# Tuning a minibinder against a SipL SPOCS domain protein

The target was a SipL SPOCS domain-containing protein from a Bacillota bacterium, possibly one domain of it: MWKKARIKAERVVGECIAQIVEEAPALALPGAIKVDRIVATLTNIVHHLFPGKVVLQGFVHKQIFWVDSTNTVRHIAQDIPFCAACDIPAATPGQIVELFLQDVFTDFQLVNGFLCEKVVAHVLVKVSVLEQLDVITGQCGVFSSGPAPGQTVFQFFGCDP

The starting design was a 93-residue minibinder: GSARIFLRILDIEDGRATMEIRTYYADVDADRDELRRRARRALEEFDPGVRVEVYIREGAGGPSTVIRMVLRVPNERVVRVIDAAEEFAEELN

The predicted pose of the binder on its target:
């Protein structure tokens, strides 16, 4: 027997992946003989929702560790602004935006005491609307390939009101 | 796209967005006045008062020419401005 229930739900109107690419001028690293590591995170992210597009802006926060000529590990922190965007054709201003960091990659090279580096990150952008919906509740169909003692029952999910 | 622009929304007020767009060009000996005129032509339909600056920046791969464009448009025009700026950057490179 099918029944109606009224729910409050967020309906997704679209998703996209925003690519963040950080580029900064070459940085002099005093006494550097090698770069040990770069730790990068995204901070202070703000979004702007326009018709059909989401714009993200914020900072790539980097902590840079290098070894100098006295074999000492040294450190500097930087914040580099970024702006990224991705398309969601059905998006309109006032809808709900959610952001999910997917990954952060760094690449770097030391050239004549200067750090050359790049940070690439991907953010999943989800846009939704809050709606009140009447839904039809029902039992999903159970399909058995044959009734035999001890046989496992297989279920298909594909309910249709 | 792979066409590189840097975009920043500087302010949103009264349904209008102030946008900063930068694009980069590897040729540091290019005619800066011509680049300025081309950039203005690309975006002036959106804001006749678009400000364009052209200057040299040092970067990891060496120096490059920066074309910096600042304009103020209704929010509903922002996506079209981004598209036009990307087209300009593609034509430039």

The site lay mostly on the target's β-strands. From the binder's first strand, Phe6 and Leu7 met target Val55, Phe82 and Cys83, while Ile9 and Ile12 covered the target patch formed by His48 and Phe50. The binder's second helix set Asn75 and Val78 against target Phe50, and Val79 against target Lys53.

All structures and binding outcomes here were predicted by computation, and none was measured.

## Round 1: Ile9 to Phe and Asn75 to Asp

Binder Ile9 rested on target His48 and Phe50 and made a backbone hydrogen bond to Gln57; binder Asn75 also touched Phe50. Relative to the starting design, the two mutations made a poorer predicted binder. No reliable bound arrangement emerged, and neither mutation could be blamed alone. Both were dropped.

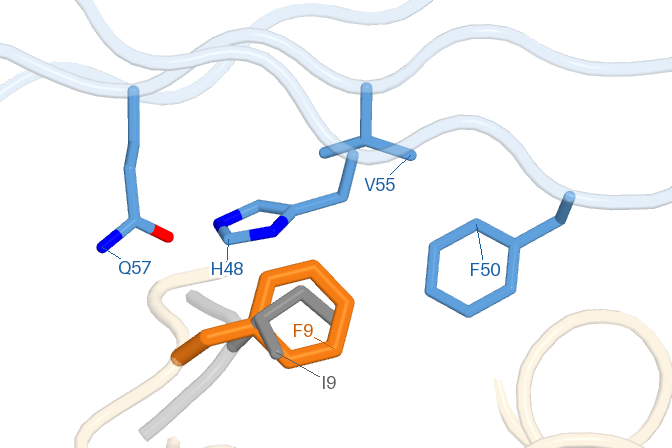
Ile9 to Phe, with the old side chain gray, the new one orange, and target His48, Phe50, Val55 and Gln57 blue. Dashes in these pictures mark polar contacts in a single prediction; a bond that most other predictions lack is treated as absent in the text.

## Round 2: Ile9 to Phe and Arg51 to Glu

The same Ile9 mutation was paired with one at binder Arg51, a third-strand residue without lasting target contact. This variant was classed as lowering predicted affinity and was discarded. Its placement was again uncertain. Suspicion fell on the shared Phe9, perhaps a poor fit beside two target rings, although it was never tested alone.

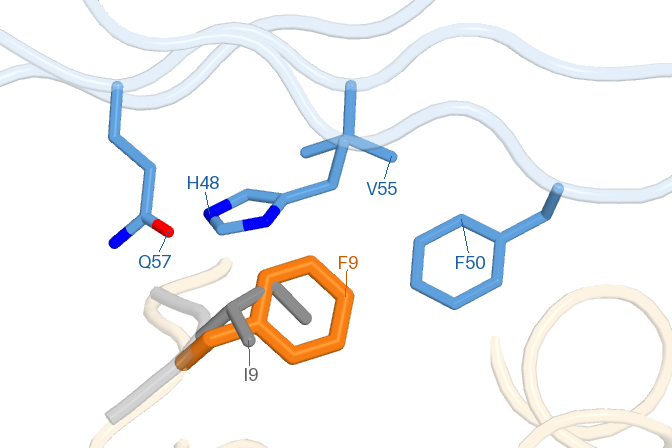
Ile9 to Phe beside target His48, Phe50, Val55 and Gln57.

## Round 3: Gly61 to Arg

Gly61 sat in a binder loop and made no consistent contact with the target. The variant was predicted to bind more strongly than the starting design, and Arg61 was kept. The arginine found no regular partner either, so contacts did not explain the gain. Replacing flexible glycine may have steadied the loop.

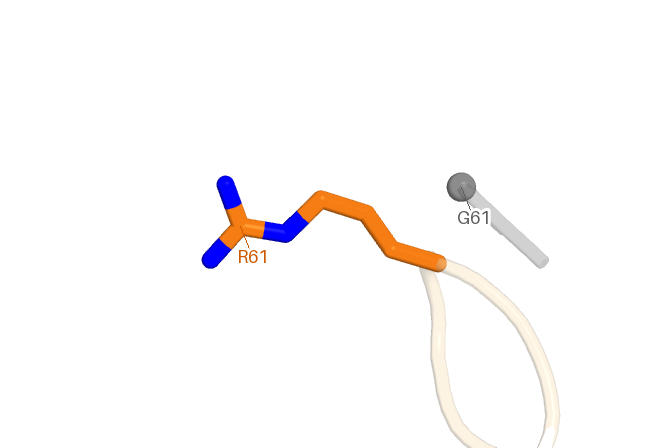
Gly61 to Arg, with no target residue near enough to draw.

## Round 4: Ala60 to Pro

In the same binder loop, Ala60 lay against target Glu23. With proline, computed binding was higher, and the mutation was carried forward. Pro60 touched both Glu23 and Ala24 of the target. Proline's ring restricts its own backbone, which may have held the loop in a shape suited to this surface.

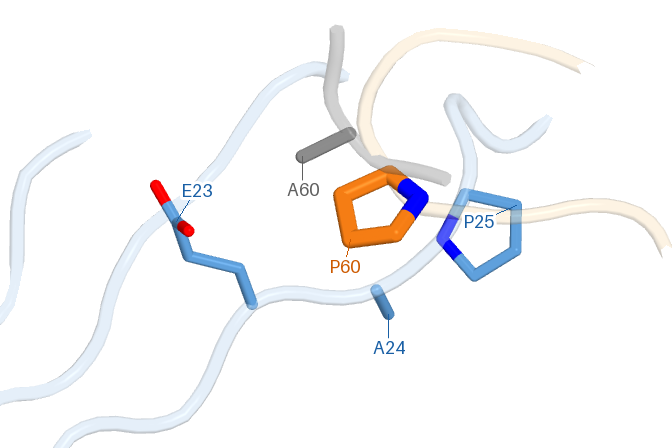
Ala60 to Pro beside target Glu23, Ala24 and Pro25.

## Round 5: Leu7 to Pro

Leu7, in the binder's first strand, nestled against target Val55 and Cys83. Carrying proline there, the binder was impaired in predicted binding relative to the best design so far, so leucine stayed.

Pro7 met target Ala85 as the binder shifted. Binder Arg4 reached target Gln19, binder Phe6 left target Pro81 and Phe82 for Val21, and binder Ile12 lost target Phe50. Proline lacks a backbone amide hydrogen and may have distorted the strand in this design.

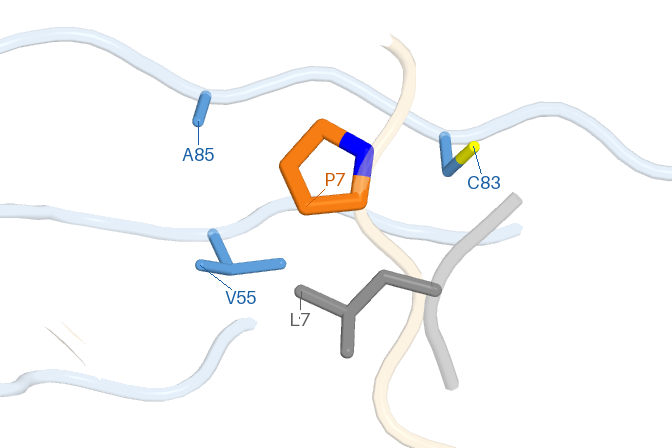
Leu7 to Pro beside target Val55, Cys83 and Ala85.

## Round 6: Ile9 to Leu

Binder Ile9, seated on target His48 and Phe50, was exchanged for its isomer. The prediction was a large setback, and isoleucine remained.

Leu9 kept those contacts and the backbone hydrogen bond, and also pressed against target Val55 and Gln57. However, the binder moved, pulling its Phe6 off target Pro81 and Phe82 and its Ile12 off target Phe50. Isoleucine branches at the β-carbon, a shape that favors strands and may have kept these neighbors aligned.

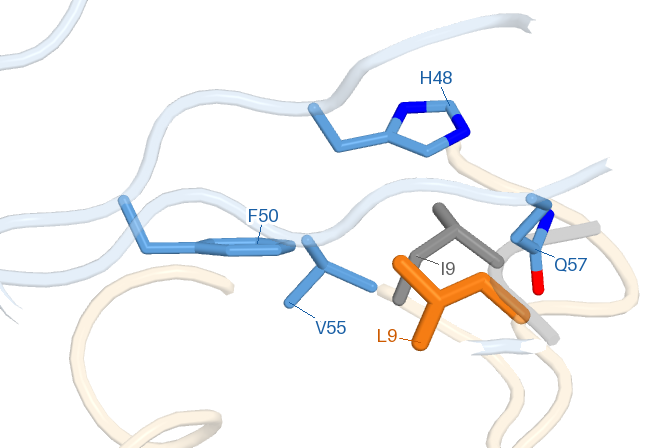
Ile9 to Leu beside target His48, Phe50, Val55 and Gln57.

## Round 7: Phe6 to Gln

In the best design so far, first-strand Phe6 lay across target Pro81, Phe82 and Cys83. Glutamine made a much poorer predicted binder and was rejected. The binder could not be placed with confidence. A flexible, polar amide was probably a poor substitute for a flat ring on this nonpolar stretch.

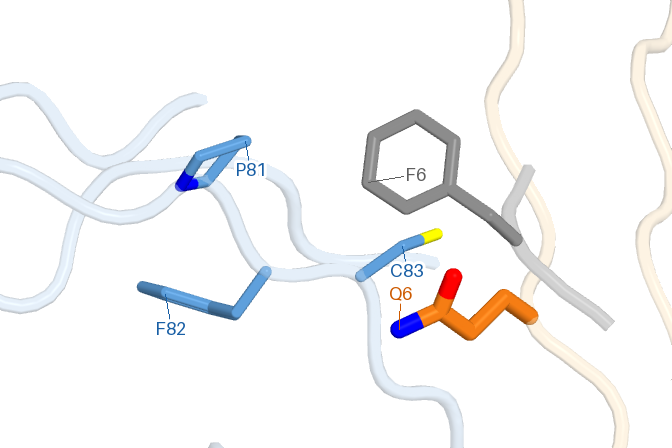
Phe6 to Gln beside target Pro81, Phe82 and Cys83.

## Round 8: Ile9 to Tyr

Tyrosine replaced binder Ile9, the partner of target His48, Phe50 and Gln57. The mutation sharply lowered predicted affinity and was not kept.

Tyr9 only grazed target Cys83. The repositioned binder put its Leu10 on target His48 and Phe50 and hydrogen-bonded its Tyr24 to target Glu23, while its Pro60, Arg61 and Asn75 lost contacts. Like leucine and phenylalanine, tyrosine lacks β-branching, again suggesting that isoleucine's shape mattered.

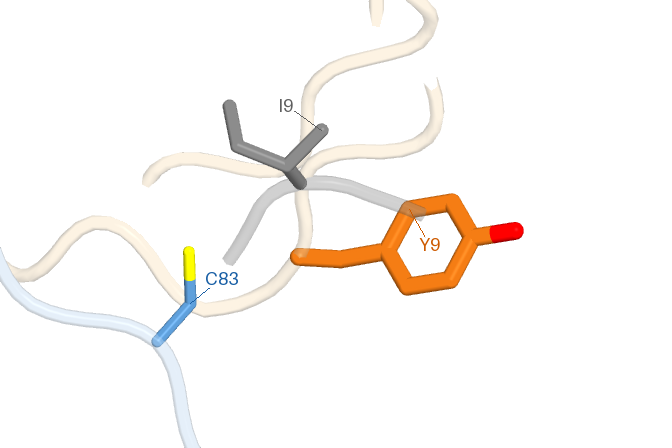
Ile9 to Tyr near target Cys83, with the old binder overlaid on the new pose.

## Round 9: Arg16 to Tyr

Arg16, in the binder's second strand, had no persistent target partner. The variant was expected to bind about as strongly as the best design so far, which was left unchanged. Tyr16 likewise found no partner. A salt bridge that binder Arg61 had by then formed with target Glu23 disappeared, suggesting that this pairing contributed little.

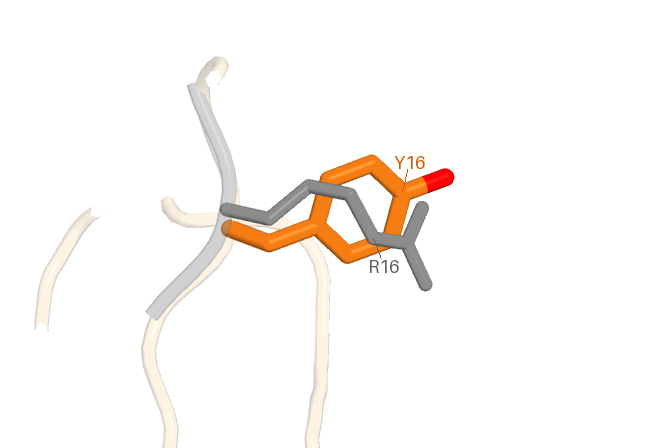
Arg16 to Tyr, with no target residue near enough to draw.

## Round 10: Arg8 to His

Arg8, in the binder's first strand, just brushed target Gln57. With histidine, modelled binding was higher, and this became the best design so far. His8 lay against Gln57 and hydrogen-bonded to it. The compact ring may have presented a polar group to that amide more readily than the long arginine did in this setting.

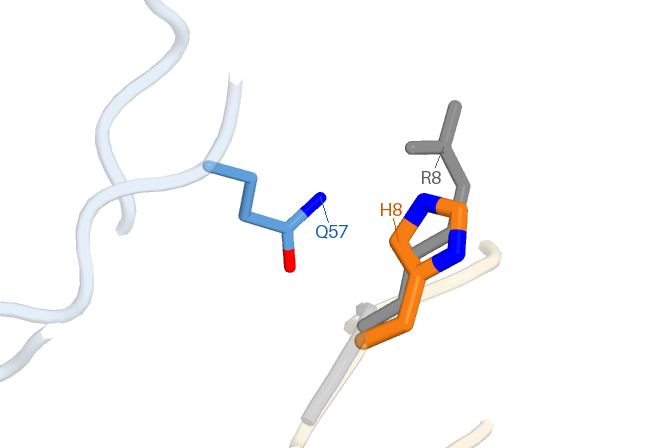
Arg8 to His beside target Gln57.

## Round 11: Leu7 to Pro

Binder Leu7, now next to His8 and touching target Val55, was again changed to proline. Carrying it, the binder was severely impaired in predicted binding, and the mutation was dropped.

Much as in round 5, Pro7 moved to target Ala85, and the shifted binder lost contacts with target Pro81, Phe82 and Phe50. New ones with target Gln19, Val21 and Cys83 apparently did not compensate.

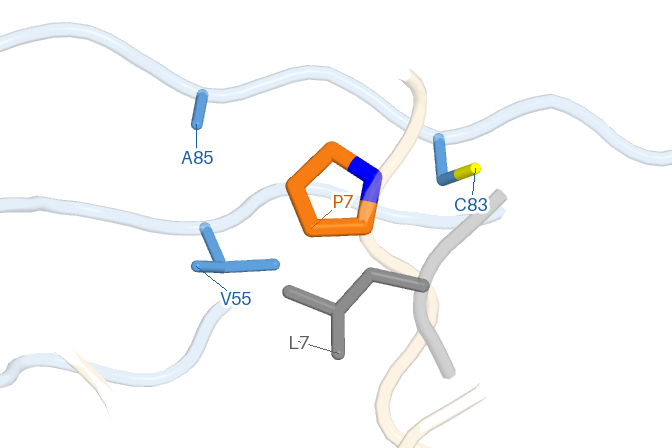
Leu7 to Pro beside target Val55, Cys83 and Ala85.

## Round 12: Val79 to Ala

Val79, in the binder's second helix, leaned on target Lys53. Trimming it to alanine was a predicted improvement and was retained.

Ala79 still touched Lys53, and binder Ala17 now reached target Phe50. Binder Asp83 gained a salt bridge with target Lys53, though it also neared the like-charged target Asp87. Alanine is smaller than valine and better suited to helices, so it may have let the helix settle closer.

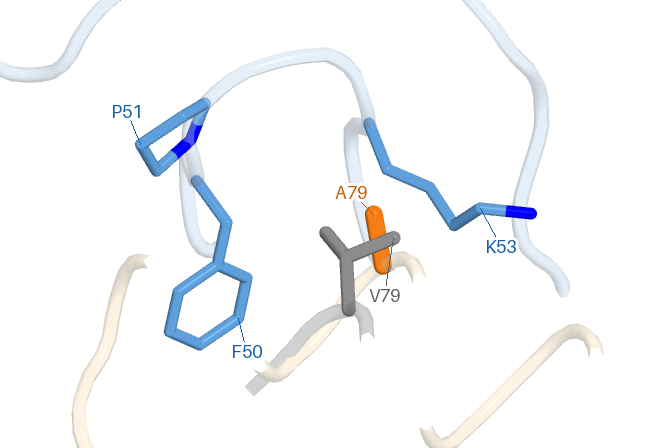
Val79 to Ala beside target Phe50, Pro51 and Lys53.

## Round 13: Leu7 to Pro and His8 to Arg

Binder Leu7 touched target Val55 and Cys83, and binder His8 hydrogen-bonded to target Gln57. Relative to the best design so far, the pair of mutations made a better predicted binder, and both were kept.

Pro7 only skimmed the target. The restored Arg8 lay along target Gln57 and Cys83 and hydrogen-bonded to the backbone of target Phe82. Binder Phe6 lost target Pro81 and Phe82, and binder Ile9 lost its packing against Gln57.

Neither mutation could take sole credit. Yet this design differed from the round 5 variant only by Ala79, so the helix change apparently altered which strand sequence fitted best.

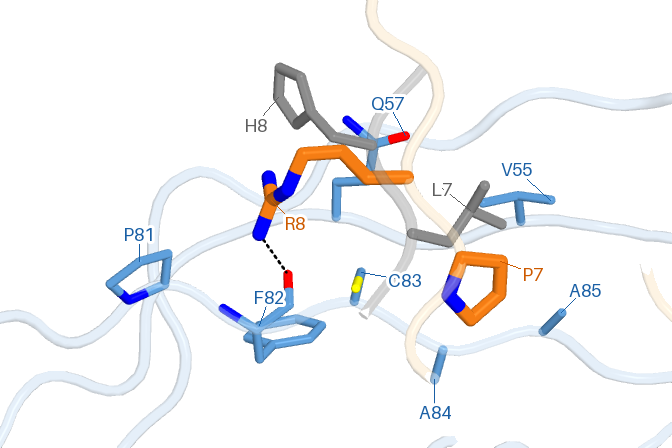
His8 to Arg and Leu7 to Pro beside target Val55, Gln57 and Pro81 through Ala85.

## Round 14: Arg61 to Met

Binder loop residue Arg61 now made only glancing contact with target Glu23. Methionine roughly preserved predicted affinity and was not adopted. Met61 had no stable target contact. This fitted the idea that the gain in round 3 came from removing glycine more than from adding charge.

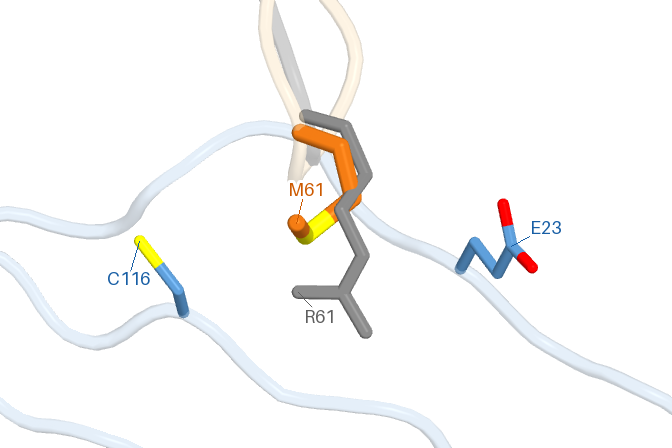
Arg61 to Met near target Glu23 and Cys116.

## Round 15: Phe6 to His

By this stage, binder Phe6 rested only on target Cys83. The variant was predicted to bind about as strongly as the best design so far, so phenylalanine stayed.

His6 hydrogen-bonded to the backbone of target Val21, while binder Pro7 gained packing against target Ala84 and binder Pro60 against target Cys116. Keeping a flat ring may explain why histidine fared better than glutamine, although the two were tested in different backgrounds.

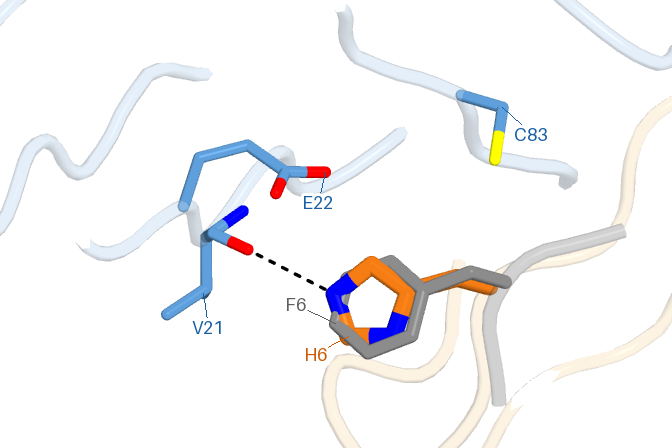
Phe6 to His beside target Val21, Glu22 and Cys83.

## Round 16: Asn75 to Trp

Asn75, in the binder's second helix, sat against target Phe50. With tryptophan, computed binding was lower, and asparagine was retained. Trp75 kept Phe50 and added target Pro51 and Pro93, so contacts alone did not explain the decline. Its bulk may have hindered the seating of the helix.

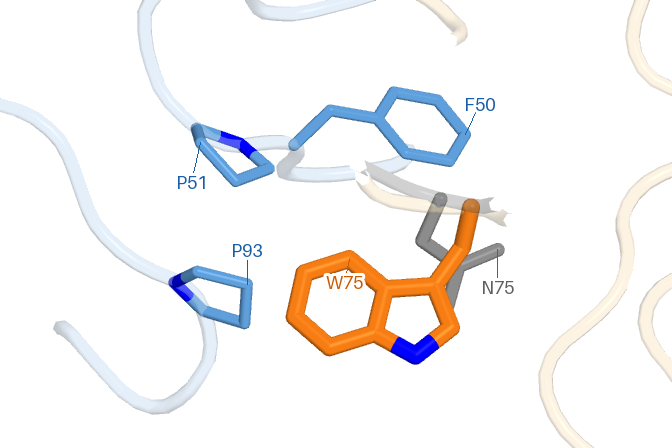
Asn75 to Trp beside target Phe50, Pro51 and Pro93.

## Round 17: Val78 to Trp

One helical turn along, binder Val78 also touched target Phe50. Carrying tryptophan, the binder was greatly impaired in predicted binding, and valine stayed. Trp78 still met Phe50, but binder Ile12 lost that contact and binder Arg8 came away from target Gln57. The large ring probably crowded a surface shared by helix and strand.

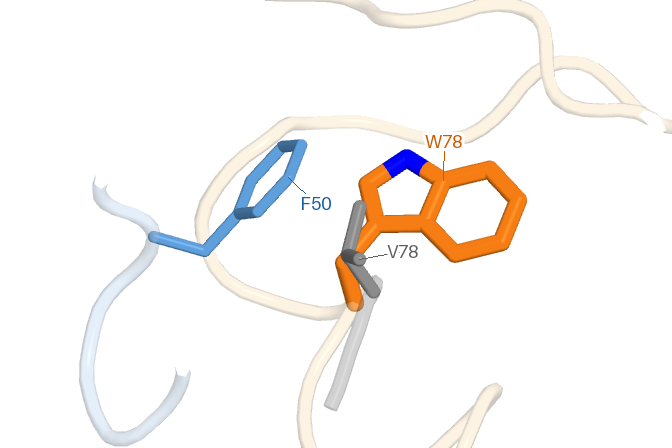
Val78 to Trp beside target Phe50.

## The overall best design

The best design came from round 13: GSARIFPRILDIEDGRATMEIRTYYADVDADRDELRRRARRALEEFDPGVRVEVYIREGPRGPSTVIRMVLRVPNERVARVIDAAEEFAEELN

It carried Leu7 to Pro, Ala60 to Pro, Gly61 to Arg and Val79 to Ala, with position 8 back at arginine. Its interface was modelled with confidence, and its predicted binding was far better than that of the starting design.

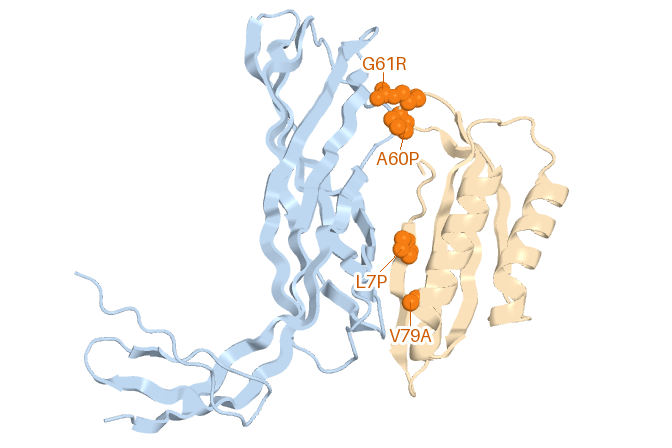
The final complex, with the target pale blue, the binder pale orange and side chains that differ from the start as orange spheres.

## What this target wants from a binder

The predictions favored compact side chains around target His48 and Phe50, supplied by binder Ile9, Ile12, Ala17, Asn75 and Val78. At binder position 9, which also made a backbone hydrogen bond to target Gln57, they preferred β-branched isoleucine. At position 79 they preferred small alanine, with binder Asp83 pairing with target Lys53.

Elsewhere in the binder, they favored a flat ring at position 6, a hydrogen-bonding side chain at 8, proline at 60 against target Glu23 and Ala24, and arginine or methionine at 61.

They argued against leucine or aromatic residues at binder position 9, glutamine at 6, and tryptophan at 75 or 78, even where the new side chain touched more of the target. Proline at 7 was favored only alongside both Arg8 and Ala79.